# Mutating an antibody Fv against Paenibacillus PilT

The target was a Paenibacillus protein annotated as twitching motility protein PilT, possibly just one domain of it. The site was largely helical, with hydrophobic side chains lying among charged and polar ones.

Target sequence: MIGTVVTLSRFLLDTNVCIYCLDGNPKIINYLGDIIRNPHNELILSVITEAELFSSTKVYNNPSLKAEISSFIDSTDEVKEITREIACTAGEIRAYFHQNLGKKIKLPDALIAATAIHLKATLVSNNDRDFTDALSRYETVYYNPVK

Starting Fv, heavy and light variable domains: VH: QVQLQESGPGLVAPSQSLSITCTVSGFFVDLGLINWVRQPPGKGLEWLGMIYNDGSTNYNSALKSRLSISKDNSKSQVFLKMNSLHTDDTARYYCARELLLYLDYWGQGTTVTVSS VL: DIVLTQSPASLSASVGETVTITCRASGNLGGVVAWYQQKQGKSPQLLVYYKNRLADGVPSRFSGSGSGTQYSLKINSLQPDDFGSYYCQHQDDEVTFGGGTKLEIK

This is the structural model for those sequences.
């Protein structure tokens, strides 16, 4: 008898994908819907994305909008905290950008990339410029659902 | 204060068309993904269709030939049109916001009666 | 096309009892099941999504469960405010509702 190995697939959503979802973008909604319909998949956010979603003064001043953002976050499977290991990897990504590419990546983006690496998650974003390079030395998949 | 508010004609004659407006306010982004659902008196819920932010639509396949959903982003409004009405189209009509495969906010609904 | 069959169609129960409503599907739903409560004369309200997650403000005496083609909503220690109709829902290309369960006070 040959057993089937069920692989758990994890998808880390960048903030821009979350905004596109809330805005009703059909490509994003169809993509995320397919992920959710497979019970072996997980949708994950970084605490960085949580912070960014709550950052607008519009949300800050409006309890109904706070509740909407919280409901979106609660509909995901996990909000991943920044560990020391993730922070170290983010620093290494930033050093690699500076030394080998002659450019900078913002710390929040490096932390999101590092989170995807440590989760072994597909990083889902519309930031090809940074994330193609940030993940280039790792087995971690980058996917842009709006292309 | 997220709100969805339906406004419709109340009474409509058979074979004519109905038009219902859903006015949306209070979401983080303007309209989002809006669905239409109806409920005939004493019966269950029936999904009619949805509209995405780019204006593309998806309809209940059984009713598709009679349905048209459109929107006006500048007014934060979504419109349902249904042609060739039957008395069986008598129902309370709801608009609802969808979040990741479930309907998290519903309007109060508006009753449409199809009768001679 | 997915068909959702709810049972029972109606149910009488007393305050303090525990009830279970089932939703059976014609195909695997992957846990993408929501439950709505509709009180007489009111709009539906979300209770549960993704089979077992409670919507904001829903008391913990409500719980959802299930997998594959069979899902359930359980209401522990019924309160007077719990009487009304309950609907399960799934979405793939289209949104599908179950036929409903009317929960009446005995």
């Amino acid at each position: 008898m040959i057993g089937t190995v069920v692989t758990l697939s994890r998808f880390l959503l960048d903030t821009n994908v979350c905004i596109y979802c809330l805005d009703g973008n059909p490509k994003i909604i169809n993509y995320l819907g397919d992920i959710i319909r497979n019970p072996h998949n997980e949708l994950i956010l970084s605490v960085i994305t949580e912070a960014e979603l709550f950052s607008s003064t519009k949300v800050y001043n409006n309890p109904s909008l706070k509740a909407e953002i919280s409901s979106f976050i609660d509909s995901t499977d996990e909000v991943k905290e920044i560990t020391r290991e993730i922070a170290c990897t983010a620093g290494e990504i930033r050093a690699y950008f500076h030394q080998n590419l002659g450019k900078k990546i913002k710390l929040p983006d490096a932390l999101i990339a590092a989170t995807a690496i440590h989760l072994k998650a597909t990083l889902v974003s519309n930031n090809d410029r940074d994330f193609t390079d940030a993940l280039s030395r790792y087995e971690t998949v980058y996917y842009n659902p709006v292309k | 204060q997220v709100q969805l508010q339906e406004s419709g004609p109340g009474l409509v004659a058979p074979s004519q068309s109905l038009s219902i407006t859903c006015t949306v306010s209070g979401f983080f982004v303007d309209l989002g993904l809006i669905n239409w659902v109806r409920q005939p008196p004493g019966k269950g819920l029936e999904w009619l269709g949805m509209i995405y932010n780019d204006g593309s639509t998806n309809y209940n396949s059984a009713l598709k030939s009679r349905l048209s959903i459109s929107k006006d982003n500048s007014k934060s409004q979504v419109f349902l049109k249904m042609n060739s009405l039957h008395t069986d189209d008598t129902a309370r009509y709801y608009c609802a916001r969808e979040l990741l495969l479930y309907l998290d906010y519903w309007g109060q609904g508006t009753t449409v009666t199809v009768s001679s | 096309d997915i068909v959702l069959t709810q049972s029972p169609a109606s149910l009488s129960a007393s305050v303090g009892e525990t009830v279970t409503i089932t939703c059976r599907a014609s195909g695997n739903l992957g846990g993408v099941v929501a439950w709505y409560q509709q009180k007489q004369g009111k709009s539906p309200q979300l209770l549960v999504y993704y089979k077992n997650r409670l919507a904001d403000g829903v008391p913990s005496r409500f719980s959802g469960s299930g997998s594959g083609t069979q899902y359930s909503l359980k209401i522990n220690s019924l309160q007077p405010d719990d009487f009304g109709s309950y609907y399960c829902q799934h979405q793939d290309d289209e949104v599908t509702f179950g036929g409903g369960t009317k929960l009446e006070i005995k």

Residues are numbered sequentially along each chain, not by an antibody convention. Those labelled heavy or light belong to the binder, and the rest to the target. All structures and binding outcomes here were computed, and none has been measured.

Initially, heavy CDR-H1 lay near Leu22 and Glu68, CDR-H2 covered Asp23 to Ile29, and CDR-H3 reached Leu32, Ile36 and Phe72. The light chain met Arg37 and the stretch from Asp74 to Asp77.

## Light Gln91→Lys

Light Gln91, in CDR-L3, made a backbone hydrogen bond to Arg37. With lysine there, the complex was predicted to form more readily, and this variant became the current lead. The lysine only grazed Arg37, while light Lys51 gained a salt bridge to Asp77, so the benefit may have been indirect.

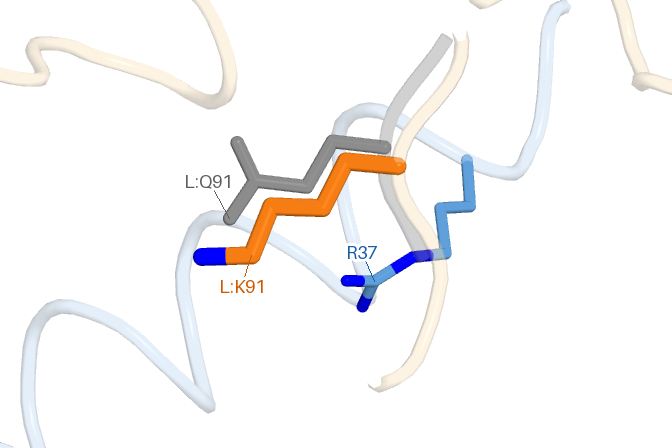
Light Gln91→Lys beside Arg37, with the old side chain gray, the new one orange and target residues blue. The close-ups each come from a single predicted structure, whose polar contacts are dashed; the text counts only contacts that most of the models share.

## Heavy Leu99→Arg

Heavy Leu99, in CDR-H3, rested against Leu22 and Phe72. The arginine variant fell far short of the current lead in predicted binding. It formed a salt bridge with Glu68 but left both hydrophobic partners, and heavy Phe28 lost its backbone hydrogen bonds. An ion pair was apparently a poor trade for nonpolar packing here.

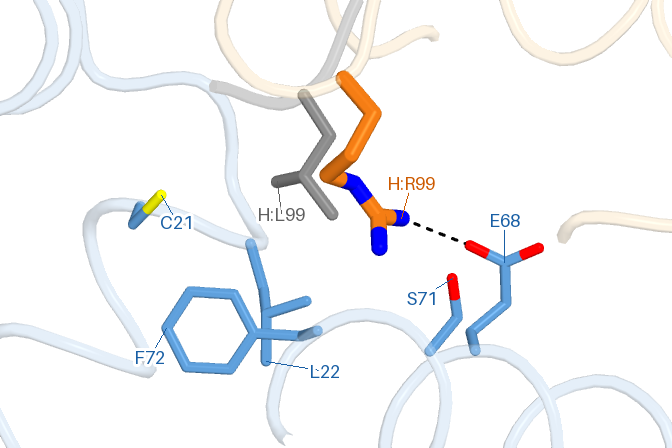
Heavy Leu99→Arg with Cys21, Leu22, Glu68, Ser71 and Phe72.

## Heavy Asp104→Gln

Heavy Asp104, in CDR-H3, had no persistent target contact. With glutamine, modelled binding stayed about where it was, and the mutation was not kept. The new side chain just brushed Ser71, and gains and losses elsewhere seemed to cancel.

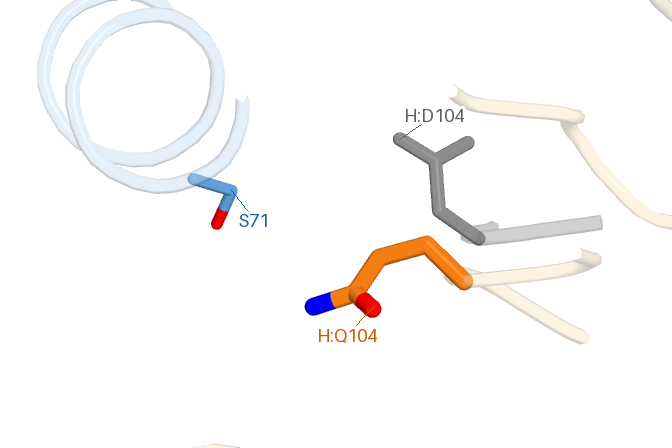
Heavy Asp104→Gln near Ser71.

## Heavy Asp30→Asn

Heavy Asp30, in CDR-H1, also lacked a steady partner. For the asparagine variant, predicted binding deteriorated. The amide made marginal contact with Asp23, and heavy Phe28 and Val29 lost some interactions. The previous variant had tolerated similar losses, so the contacts offered no clear explanation.

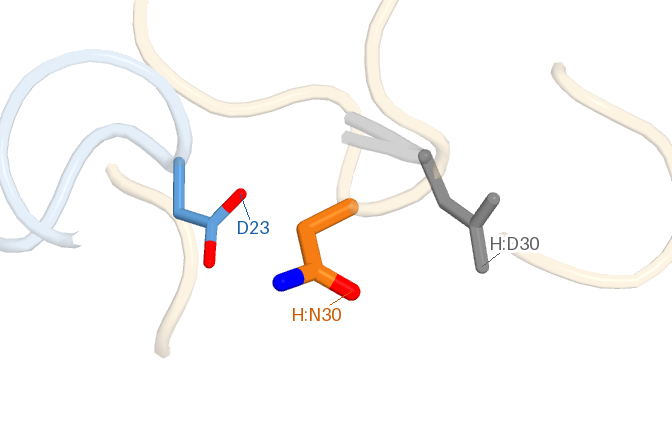
Heavy Asp30→Asn near Asp23.

## Heavy Phe28→Leu + heavy Asp104→Gln + light Gly30→Tyr

Heavy Phe28 lay against Val59 and Ile69, its backbone hydrogen-bonded to Lys58 and Glu68. Heavy Asp104 had no stable partner, and light Gly30, in CDR-L1, skimmed Arg37 and Pro39. The prediction for this combination was reduced binding.

Heavy Leu28 retained only a faint contact with Glu68, heavy Gln104 hydrogen-bonded to Ser71, and light Tyr30 remained peripheral. Weaker anchoring of CDR-H1 may have contributed, but no single mutation could be blamed.

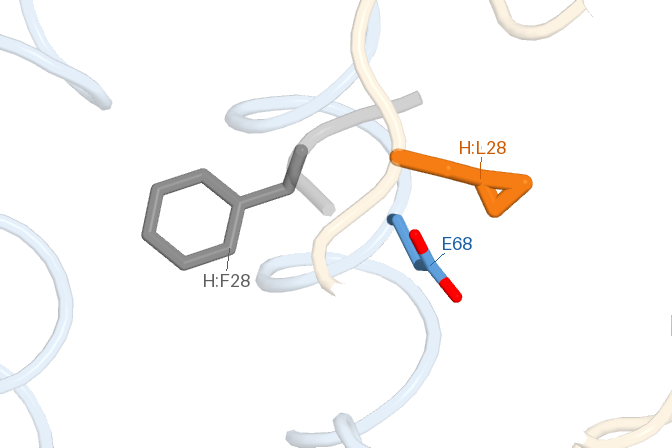
Heavy Phe28→Leu near Glu68, with the old binder superposed on the new pose.

## Heavy Tyr52→Arg

Heavy Tyr52, in CDR-H2, covered Pro26 and Ile29. Arginine left the expected affinity far lower. It kept Pro26 but lost Ile29, suggesting that a flexible, charged side chain could not replace the ring's broad face.

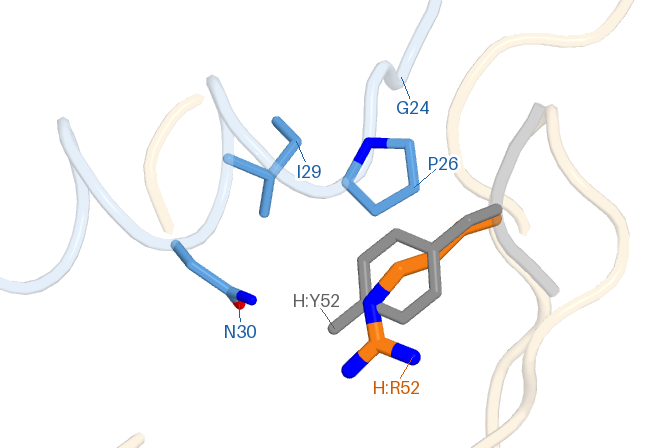
Heavy Tyr52→Arg with Gly24, Pro26, Ile29 and Asn30.

## Heavy Phe28→Leu + heavy Tyr102→Arg + light Gly30→Tyr

In the current lead, heavy Phe28 still engaged Lys58, Val59, Glu68 and Ile69. Heavy Tyr102, in CDR-H3, scarcely reached Ile36, and light Gly30 skimmed Arg37 and Pro39. Upon these mutations, the modelled complex formed more readily, and all three were carried forward.

Heavy Leu28 preserved the backbone bonds and nestled against Leu65 and Ile69, while light Tyr30 settled against Pro39. Heavy Arg102 hydrogen-bonded to Ser75 and the Ser71 backbone, and heavy Tyr52 gained a bond to Asn30. Since the other two mutations also appeared in the earlier, unfavorable combination, the arginine's long reach and hydrogen-bond donors plausibly helped, although it was never tested alone.

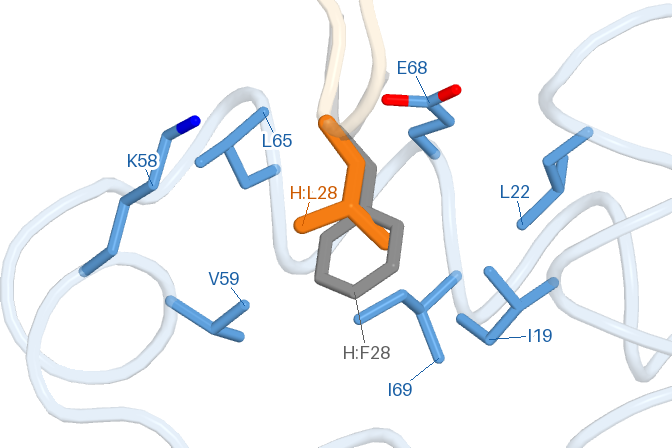
Heavy Phe28→Leu with Ile19, Leu22, Lys58, Val59, Leu65, Glu68 and Ile69.

## Heavy Phe27→Tyr + heavy Leu101→Ile + heavy Arg102→Lys

Heavy Phe27 leaned on Glu68, heavy Leu101 lay over Gly33 and Ile36, and heavy Arg102 bonded to Ser71 and Ser75. This variant greatly underperformed the current lead in the prediction. Although each mutation was chemically conservative, the Fv could not be placed reliably on the target, leaving no contacts to interpret.

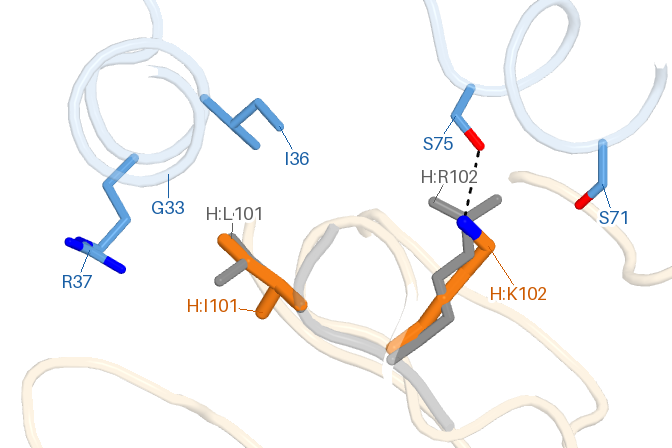
Heavy Leu101→Ile + heavy Arg102→Lys with Gly33, Ile36, Arg37, Ser71 and Ser75.

## Heavy Phe27→Val + heavy Leu28→Phe + light Tyr50→Arg

Heavy Phe27 touched Glu68, and heavy Leu28 held Lys58, Leu65, Glu68 and Ile69. Light Tyr50, in CDR-L2, spanned Ile36 and Ser75. With all three replaced, computed binding got worse.

The restored phenylalanine made broad hydrophobic contact, and light Arg50 formed a salt bridge with Asp77. However, heavy Val27 hardly reached the target, and heavy Arg102 lost its hydrogen bonds. Those losses may have outweighed the gains, though the mutations' effects could not be separated.

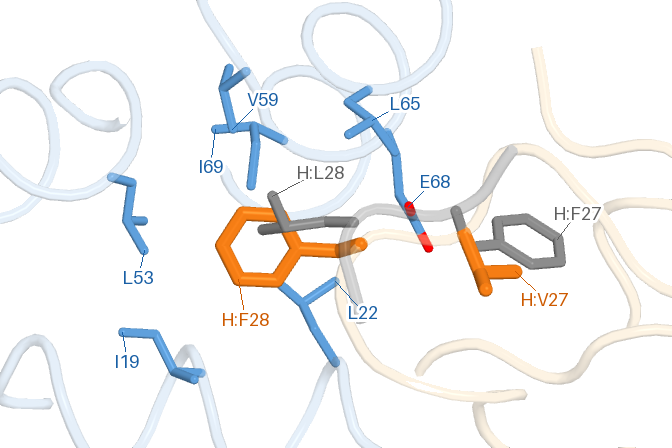
Heavy Leu28→Phe + heavy Phe27→Val with Ile19, Leu22, Leu53, Val59, Leu65, Glu68 and Ile69.

## Heavy Leu33→Arg

Heavy Leu33, in CDR-H1, sat against Ile29. For the arginine variant, predicted binding deteriorated sharply. The pose shifted, the arginine paired with Glu68, and heavy Phe27 and Leu28 lost their hold on that residue. The new charge seemed to compete with the loop's existing anchor.

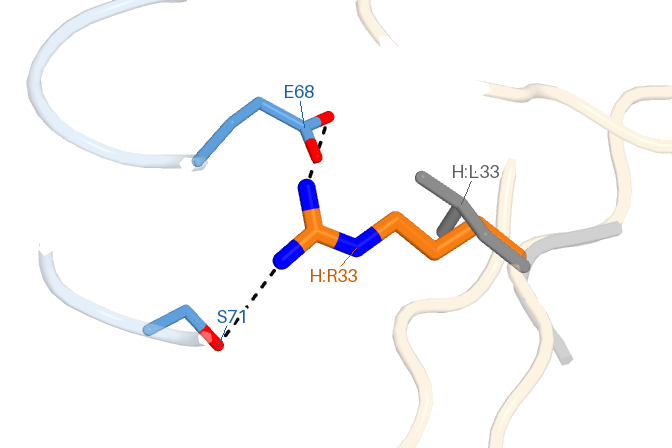
Heavy Leu33→Arg with Glu68 and Ser71, the old binder overlaid on the new pose.

## Heavy Val29→Ser

Heavy Val29, in CDR-H1, contacted Leu22 and Asp23. Serine was predicted to enhance binding and joined the current lead. It kept only Asp23, and neighboring binder residues also shed contacts, so the interface did not explain the gain. A small polar group may simply be more comfortable beside a carboxylate.

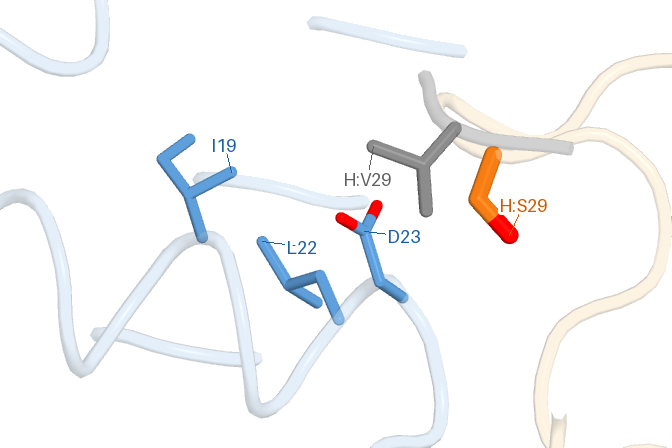
Heavy Val29→Ser with Ile19, Leu22 and Asp23.

## Heavy Tyr52→Asp

Heavy Tyr52 now combined packing against Pro26 and Ile29 with its hydrogen bond to Asn30. Aspartate left the modelled affinity much lower. Only Pro26 remained in contact, and heavy Asn53 lost its backbone bond to Gly24. Opposite charges had both lost Ile29, which pointed to the missing ring as the common cause.

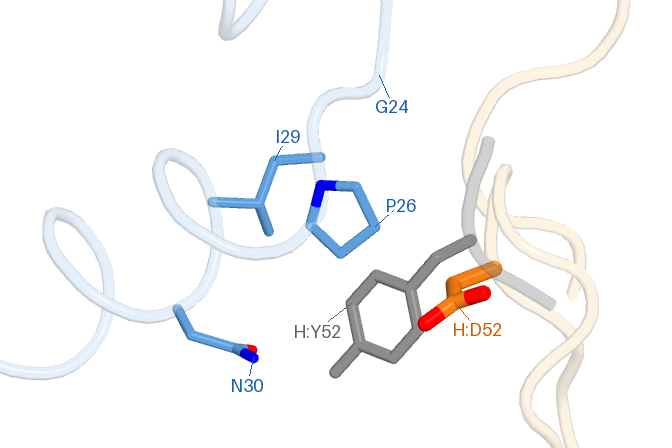
Heavy Tyr52→Asp with Gly24, Pro26, Ile29 and Asn30.

## Light Asp92→Ile

Light Asp92, in CDR-L3, made only glancing contact with Arg37. With isoleucine, the complex was expected to form about as readily, and the current lead stood. The contact stayed marginal, so side-chain chemistry probably mattered little here.

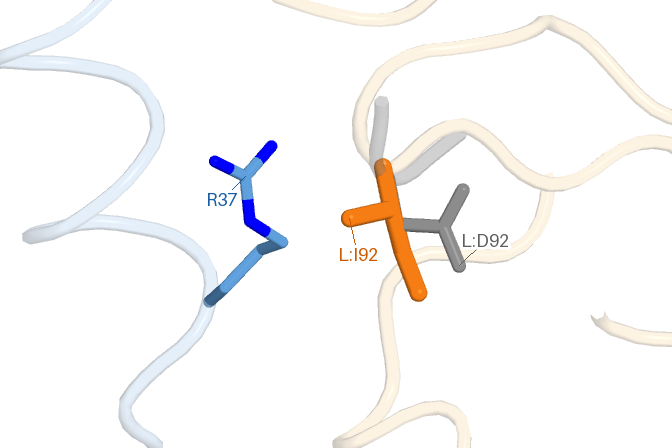
Light Asp92→Ile beside Arg37.

## Heavy Leu100→Met

Heavy Leu100, in CDR-H3, sat among Cys21, Leu32, Ile36 and Phe72. The methionine variant was predicted to perform much like the current lead and was not retained. It kept Leu32 and Phe72 and exchanged the others for Ser75, suggesting some latitude in the shape of this hydrophobic side chain.

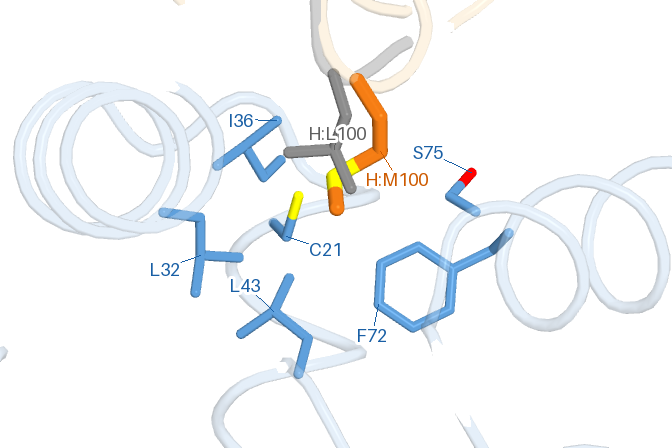
Heavy Leu100→Met with Cys21, Leu32, Ile36, Leu43, Phe72 and Ser75.

## What this target wants from a binder

The best design carried heavy Phe28→Leu + heavy Val29→Ser + heavy Tyr102→Arg + light Gly30→Tyr + light Gln91→Lys. It was predicted to bind far better than the starting Fv, with a confidently modelled interface.

Final sequence: VH: QVQLQESGPGLVAPSQSLSITCTVSGFLSDLGLINWVRQPPGKGLEWLGMIYNDGSTNYNSALKSRLSISKDNSKSQVFLKMNSLHTDDTARYYCARELLLRLDYWGQGTTVTVSS VL: DIVLTQSPASLSASVGETVTITCRASGNLYGVVAWYQQKQGKSPQLLVYYKNRLADGVPSRFSGSGSGTQYSLKINSLQPDDFGSYYCQHKDDEVTFGGGTKLEIK

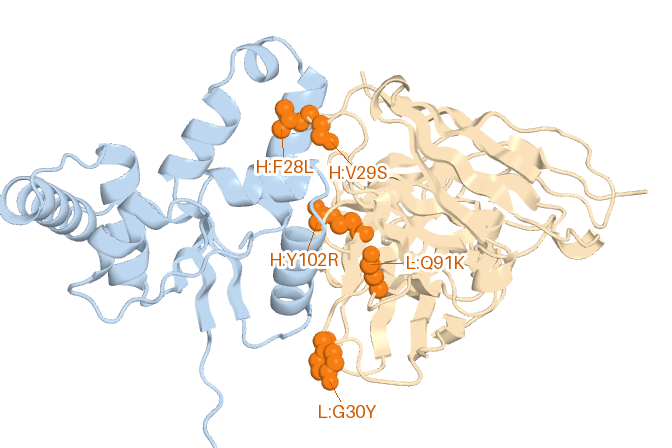
The final complex, with the target pale blue, the binder pale orange and the mutated side chains as orange spheres.

The predictions favor a hydrophobic center: leucine at heavy 99 against Phe72, leucine or methionine at heavy 100 against Leu32 and Phe72, and heavy Leu33 and the heavy Tyr52 ring against Ile29. Around it, they favor a small polar residue at heavy 29 and lysine at light 91. Heavy Arg102 bonding to Ser71 and Ser75 was favored in combination with heavy Leu28 and light Tyr30.

The final model also retained polar anchors, from the heavy 28 backbone to Lys58 and Glu68, heavy Asn53 to Asp23 and Gly24, heavy Arg97 to Glu68, and light Arg53 to Asp77. Light 92 and heavy 104 each tolerated the substitution tried alone. Above all, the predictions argue against trading central packing for charge, as at heavy 33, 52 and 99, even when the trade offers a new salt bridge.